Designing a minibinder for a Syntrophorhabdus cytoskeletal protein

The target is a polymer-forming cytoskeletal protein, or possibly one domain of it, from an unclassified Syntrophorhabdus.

Target sequence: MAYVASNASSKDEKAGTVFAGDLEVQGTVKFKSSLMIEGVFSGEIISEGVLTVGPSAKVTATIRTKTLVSRGEINGDVYADEQVVLEETAVHNGNITSPGIVIERGSTFNGSCSMKRANAGNTGSF

The site runs from target K14 to S33 and consists of short strands and their adjoining loops. The binder has 63 residues.

Starting binder: NVIVTRRMRIVSEAHGLEVDAPVRLTMPPAPGLSPEEDRARIARFVLARMGIKPSEAAVEVEN

Structure prediction before any mutation:
């Protein structure tokens, strides 16, 4: 078993995480502040923060987050506490529940919108 | 290059992140390593592709 212990060393925990384009992850990801996905993901994403989906990314998942900003392909339902933004290159197949939804020119959205506060799946603990 | 798929658990307090998932990537082969050495190598490659320093995460890699 490979084991690497880490210690909290910063009083500012805004460091972002980027899943590079050559990764394929199939399972559950939880994060607090920010995550950028540039590769392939399937499963479930649970967050208290901002999920960004890059222009080459393909995400097949149920997403529960505070804010989603998408430039890539998402297949699945999104429950956002504050906002979903589908940027110019985004393709979204599935339903979106969020109090704010922005669909920019050039994006593709196939599904239903409900502009309500979502019950995000954030548990709040790590 | 070979395709590597390993179930991993990654926990990073610094990044506020927890991953419990099979992770698949393409990486160079490394024949001659012990299983423990190979698991450590795989963890290092995956963390690099997440932008996470080894000191910032605890990683378990399953065989």
């Amino acid at each position: 078993m490979a084991y690497v212990a880490s210690n909290a060393s910063s009083k500012d925990e805004k460091a972002g995480t980027v899943f590079a384009g050559d990764l394929e992850v199939q399972g559950t990801v939880k994060f607090k502040s920010s995550l950028m996905i540039e590769g392939v993901f399937s499963g479930e994403i649970i967050s208290e923060g901002v999920l960004t989906v890059g222009p080459s990314a393909k995400v097949t998942a149920t997403i529960r987050t505070k804010t989603l900003v998408s430039r890539g392909e998402i297949n699945g339902d999104v429950y956002a506490d504050e906002q979903v933004v589908l940027e110019e290159t985004a393709v979204h197949n599935g339903n979106i529940t969020s109090p704010g939804i922005v669909i920019e020119r050039g994006s593709t959205f196939n599904g239903s919108c409900s502009m309500k506060r979502a019950n995000a799946g954030n548990t709040g603990s790590f | 290059n070979v395709i590597v798929t390993r179930r991993m658990r990654i926990v990073s307090e610094a990044h506020g992140l927890e991953v419990d998932a099979p992770v698949r990537l393409t990486m160079p082969p490394a024949p001659g390593l012990s299983p423990e050495e190979d698991r450590a190598r795989i963890a290092r490659f995956v963390l690099a592709r997440m932008g996470i320093k080894p000191s910032e995460a605890a990683v378990e890699v399953e065989n």

Every structure and outcome described here is computed, and none rests on a binding measurement.

At the start, the binder's second strand lies antiparallel to the target, with G16, E18, D20, P22 and R24 making backbone hydrogen bonds to target K32, K30, T28, Q26 and E24, respectively. Between them, binder L17, V19, A21, V23 and L25 meet target F19, V29, G27, V25 and L23. R49 and M50 of the binder's helix hydrogen-bond to the backbone of target A20 and V18.

Each trial alters the working design, the best so far, and is compared with it. Substitutions always refer to the binder.

Trial 1. With E13A, the design is expected to bind about as well as before. This loop position has no lasting contact with the target as either glutamate or alanine, so its charge appears dispensable. The working design stays as it is.

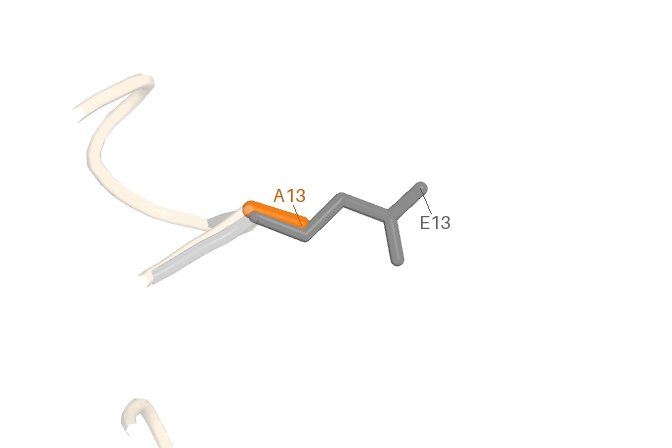
E13A, with the old binder overlaid on the new pose and no target residue near enough to draw; close-ups show old side chains in gray, new ones in orange and target residues in blue. In every panel, a dashed line is a polar contact in that particular model; the text counts only contacts that most of the models share.

Trial 2. E36L, in the helix, is expected to give a weaker binder. The glutamate makes no steady contact, and the leucine only grazes target Y3. Exposing a hydrophobic side chain may carry a cost, but the contacts do not explain the loss. E36 is retained.

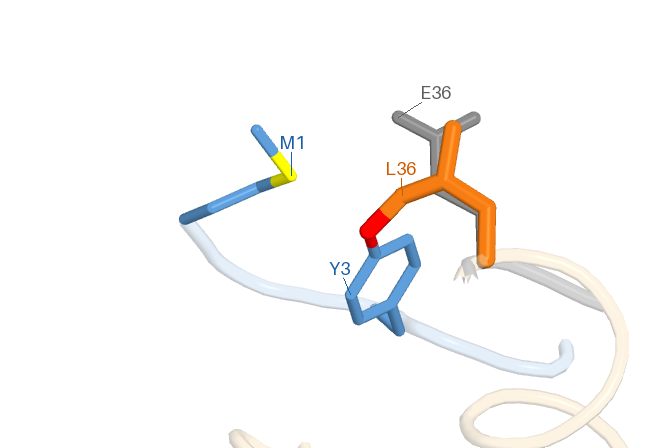
E36L with target M1 and Y3, the old binder overlaid on the new pose.

Trial 3. A weaker binder is expected from the loop substitution H15W. Histidine hydrogen-bonds to target T17, whereas tryptophan rests against target G16 without that bond. Binder M50 also loses its backbone bond to target V18, and binder R49 its packing against target D22. The larger ring seems to disturb both the loop and the helix contacts, and is not kept.

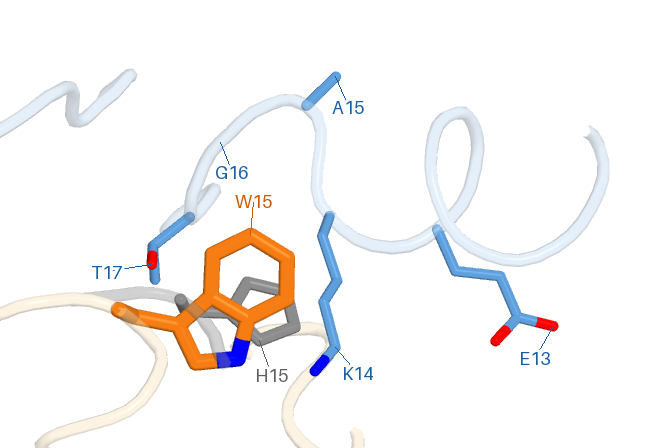
H15W beside target E13, K14, A15, G16 and T17.

Trial 4. E13Q and L17Q together are expected to make a much weaker binder, and are dropped. No reliable pose emerges. Since position 13 tolerates alanine, suspicion falls on strand position 17, where a polar amide replaces the leucine that lies against the aromatic ring of target F19.

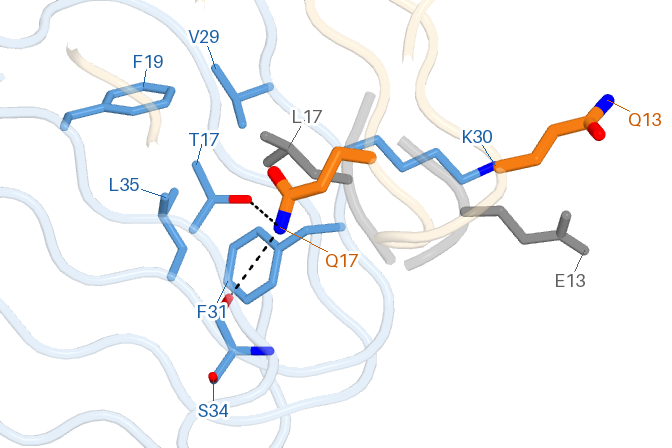
L17Q and E13Q, with target residues including T17, F19, V29 and F31.

Trial 5. The variant carrying A14K and R24Y is expected to be a weaker binder. Loop position 14 has no steady contact before or after. In the strand, tyrosine preserves the arginine's backbone bond and packing with target E24, and adds packing and a hydrogen bond with target Q26. These additions bring no net gain, perhaps because a positive charge suits the acidic E24 better, though A14K could also contribute. Neither is kept.

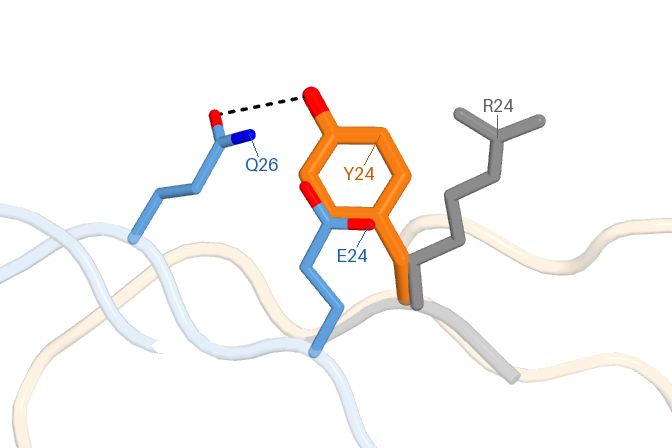
R24Y with target E24 and Q26.

Trial 6. Combining A21E with E60D is expected to yield a far weaker binder, and the pair is discarded. The complex cannot be modelled with confidence. E60, in the third strand, has no steady target contact, while A21 sits against target G27. A long, charged side chain probably fits poorly where a methyl group approaches the target backbone.

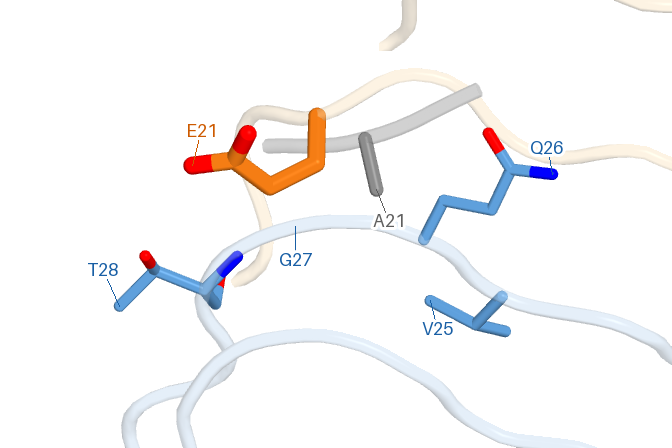
A21E with target V25, Q26, G27 and T28.

Trial 7. E13I with A21E is likewise expected to be a much weaker binder. Again there is no dependable pose. The accompanying substitution differs from the previous trial but also lies outside the starting contacts, strengthening the inference that glutamate opposite target G27 is responsible. The working design is unchanged.

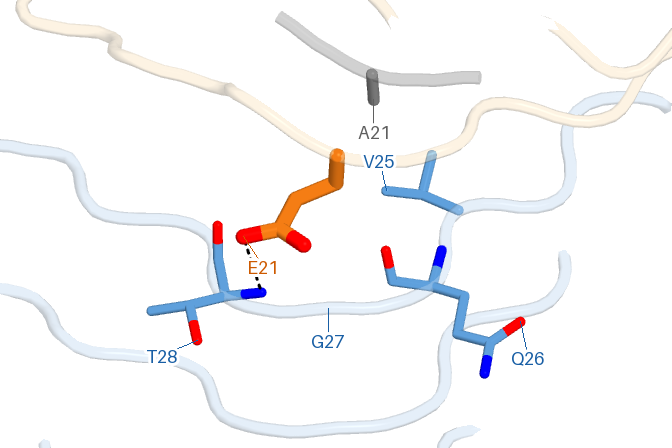
A21E in the variant that also carries E13I, with target V25 through T28.

Trial 8. V19A and A21V, both in the pairing strand, are expected to produce a weaker binder. Valine 19 fits against target V29, but alanine only brushes it and target T28. At position 21, valine extends the contact from target G27 to V25 and Q26. Between the two, binder D20 loses its backbone bond to target T28, suggesting that the redistributed bulk upsets strand pairing. Both are set aside.

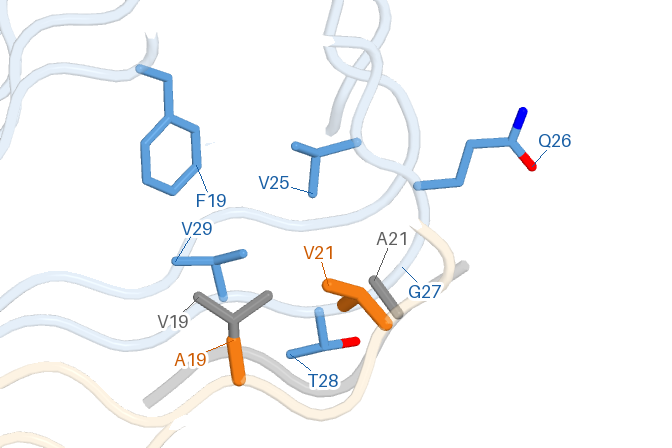
A21V and V19A with target F19 and V25 through V29.

Trial 9. For V23H, the expectation is a far weaker binder. The original strand valine lies against target V25; with histidine, no trustworthy pose is found. A larger, polar ring is probably ill suited to this nonpolar neighbour, and V23 stays.

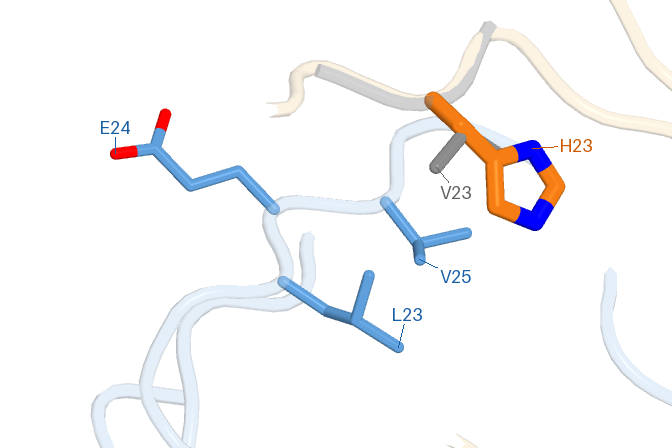
V23H with target L23, E24 and V25.

Trial 10. R39L and A40V leave expected binding about the same. Neither helix position engages the target steadily in either form, so the added hydrophobic surface finds no partner. Binder R49 loses its packing against target D22 with little apparent consequence. The pair is not adopted.

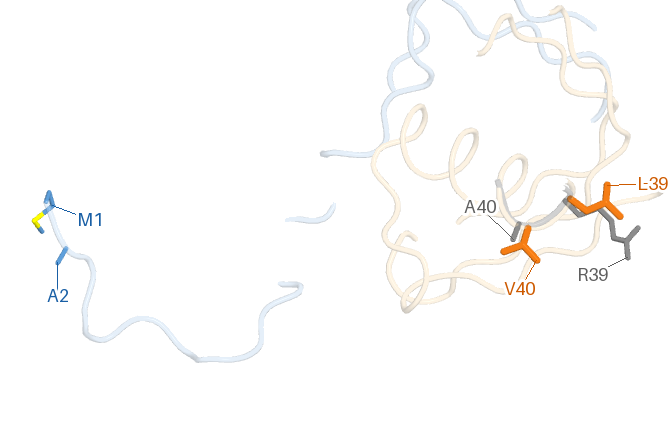
R39L and A40V with target M1 and A2.

Trial 11. A21V alone is expected to give a much weaker binder, and is rejected. Valine again touches target V25, Q26 and G27, and again the backbone bond between binder D20 and target T28 disappears, as does the packing of binder R49 against target D22. The branched side chain seems to wedge the strands apart. The milder loss in trial 8 might mean that V19A makes some room for it.

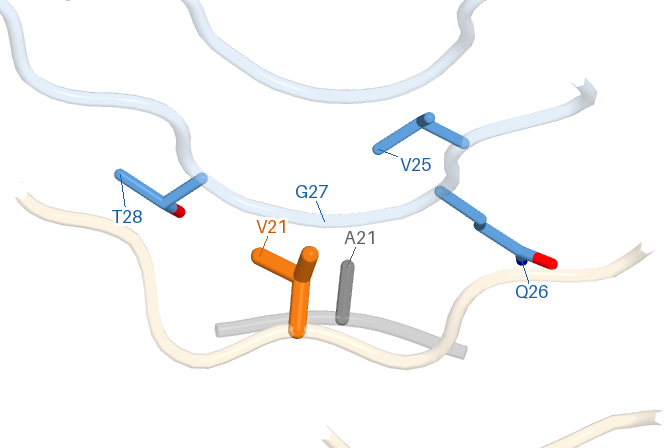
A21V with target V25, Q26, G27 and T28.

Trial 12. A far weaker binder is expected when L17S accompanies R39W. The prediction offers no confident placement. Helix position 39 has no steady contact to lose, whereas serine at 17 removes the leucine's hydrophobic cover of target F19. As in trial 4, a polar residue at 17 is the likelier cause, though neither trial isolates it. Both substitutions are dropped.

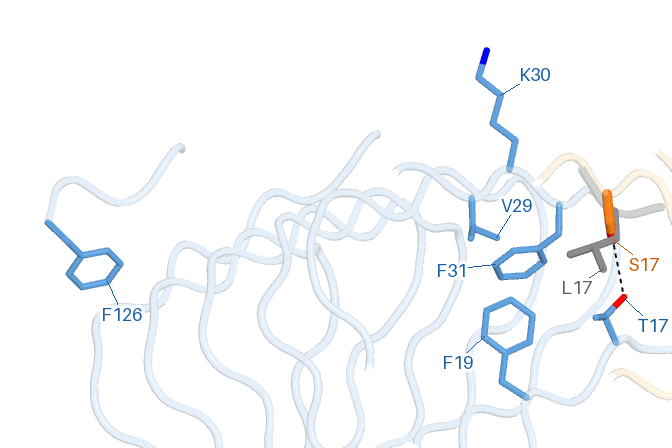
L17S with target residues including T17, F19, V29 and F31.

Trial 13. T26P with G51S is expected to make a much stronger binder. At the end of the pairing strand, proline reaches target D22, with which threonine has no steady contact. Serine 51, in the loop after the helix, skims target V18 just as glycine does, and binder P22 gains packing against target Q26. Proline may stiffen the strand's end in a useful shape, but the two effects cannot be separated. Both enter the working design.

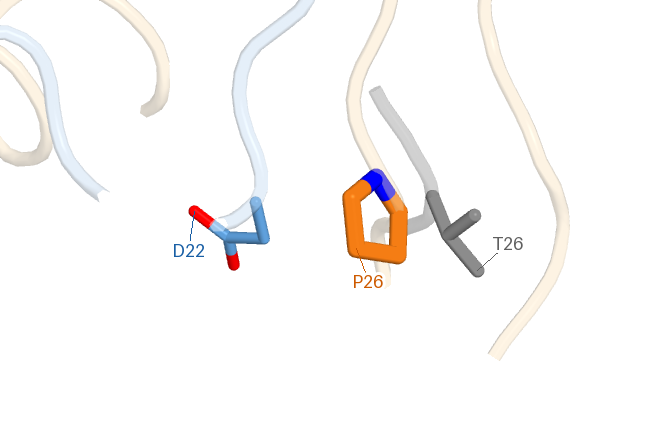
T26P with target D22.

Trial 14. Expected binding is essentially unchanged by E36A. Neither side chain at this helix position holds a target contact, and the loss of packing between binder P22 and target Q26 seems to matter little. The glutamate appears unnecessary, so the earlier penalty for E36L may reflect leucine itself. The alanine is not carried forward.

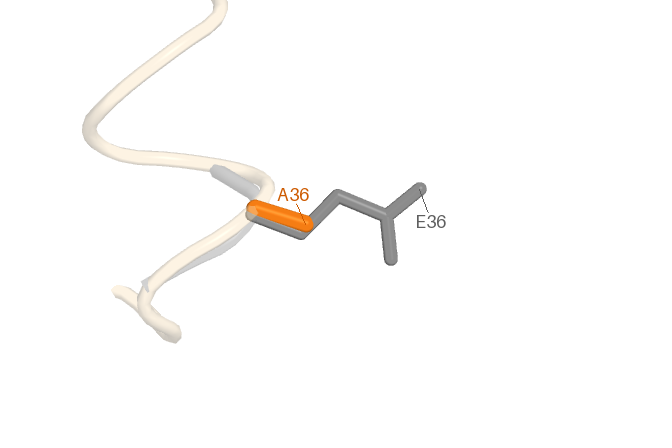
E36A, with the old binder overlaid on the new pose and no target residue within drawing range.

Trial 15. The strand substitutions E18M and V23K are expected to give a far weaker binder. No credible pose remains. E18 bonds to target K30 through its backbone, which methionine could also do, although it would lack the complementary charge. Lysine at 23 brings a charge to the nonpolar contact with target V25. The result with V23H points toward position 23, without clearing E18M. Neither is retained.

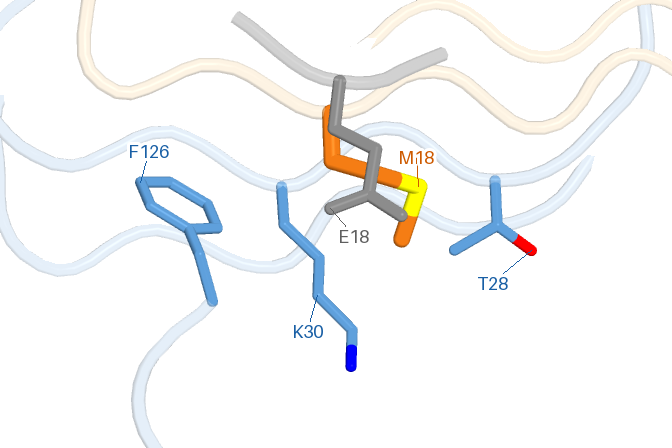
E18M with target T28, K30 and F126.

Trial 16. With D38E, the binder is expected to be neither stronger nor weaker to any clear degree. The helix side chain lengthens, keeps its charge and still has no regular target contact. Binder P22 again loses its packing against target Q26 at little evident cost. The working design keeps D38.

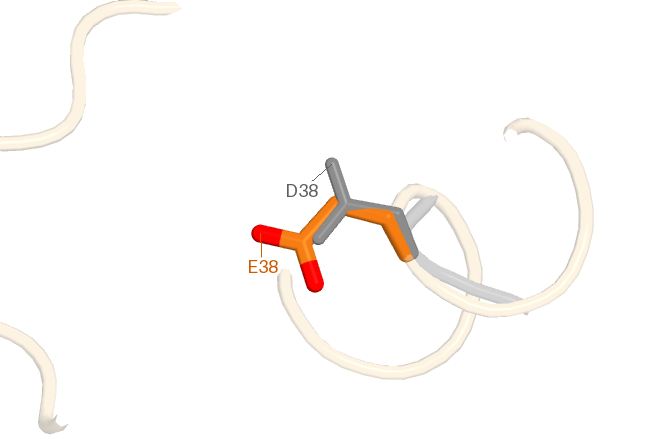
D38E, with no target residue close enough to be drawn.

Trial 17. Pairing V19A with R24L is expected to leave a much weaker binder. Alanine only grazes target T28 and V29. Leucine keeps the backbone bond and packing with target E24 and reaches target Q26, but cannot form the salt bridge that R24 makes with E24 in the working design. Binder V23 also loses contact with target V25. Both the reduced bulk and the missing charge may contribute, and the pair is discarded.

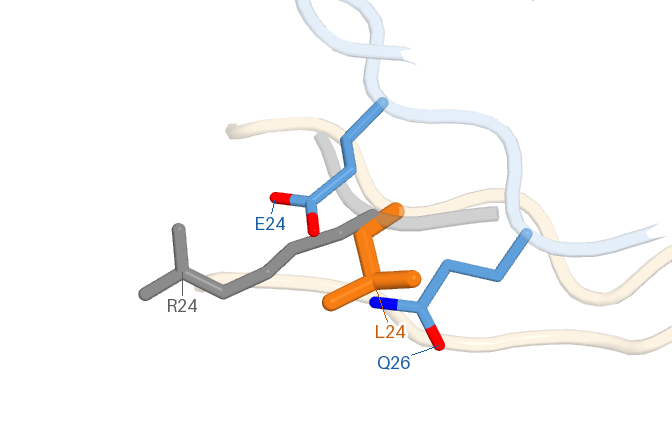
R24L with target E24 and Q26.

Trial 18. E13S and V19S are expected to result in a far weaker binder, and are not kept. Serine 13 gives up only a glancing contact with target K14, and binder P22 loses its packing against target Q26. More tellingly, serine 19 makes only faint contact with target T28 and V29. Every variant that shrinks V19 fares worse, suggesting a need for valine's nonpolar bulk, although each carries a second substitution.

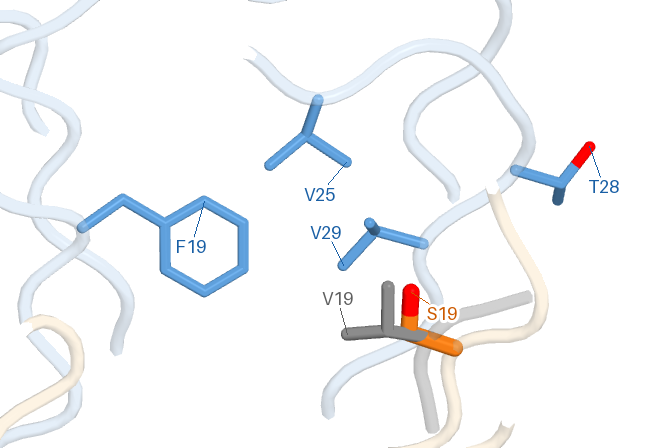
V19S with target F19, V25, T28 and V29.

Trial 19. P22I is expected to give a much stronger binder, and joins the working design. Isoleucine keeps the backbone bond to target Q26 but not the proline's packing against it, and binder V23 loses its contact with target V25. These contacts do not explain the gain. Plausibly, the backbone benefits: proline has no amide hydrogen and distorts strands, whereas isoleucine restores that donor and favors an extended shape.

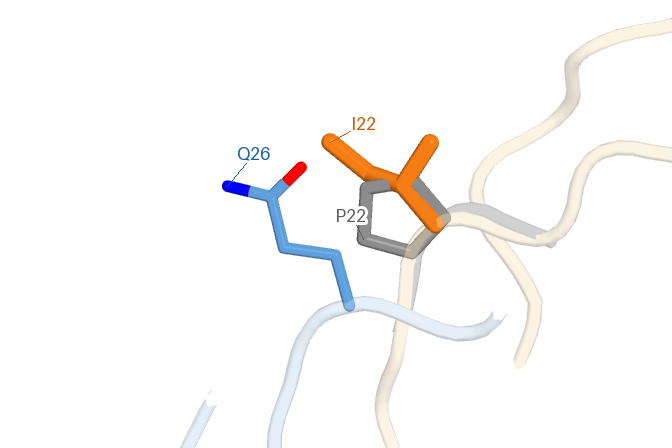
P22I with target Q26.

The best design overall carries P22I, T26P and G51S. Its interface is predicted with confidence, and it is expected to be a much stronger binder than the starting design.

Final binder: NVIVTRRMRIVSEAHGLEVDAIVRLPMPPAPGLSPEEDRARIARFVLARMSIKPSEAAVEVEN

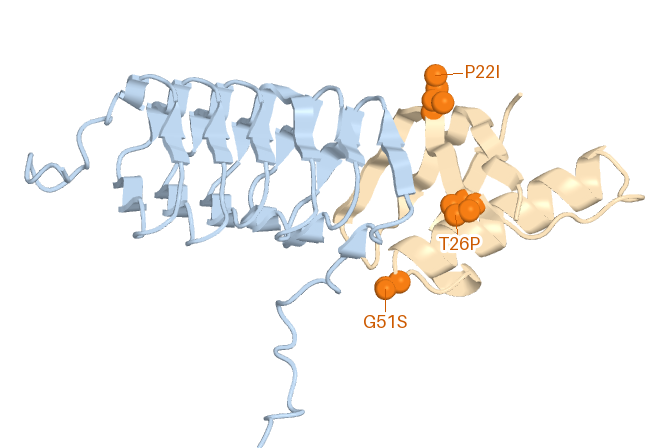
The final complex, with the target in pale blue, the binder in pale orange and side chains that differ from the start as orange spheres.

The predictions favor a binder that pairs a regular strand with target E24 through K32, using the backbone at binder positions 16, 18, 20, 22 and 24. Isoleucine is preferred to proline at 22, within this run, while proline at 26, beyond it, does well in company with S51.

Among the binder's side chains, they favor valine at 19 against target V29, histidine at 15 for target T17, and arginine at 24 for target E24. Alanine at 21 and nonpolar L17 and V23 are best retained, even though their starting contacts are not evident in the final model. Binder L25 against target L23, R49 with its salt bridge to target D22, and M50 against target F19 and L23 also carry the interface, but are untested by substitution.

The changes to avoid, on these predictions, are polar or charged residues at 17 and 23, smaller ones at 19, larger ones at 21 and tryptophan at 15. Substitutions at 13, 36 and 38 to 40 offer no predicted gain, and extra side-chain contacts appear to be a poor trade when they cost a backbone hydrogen bond.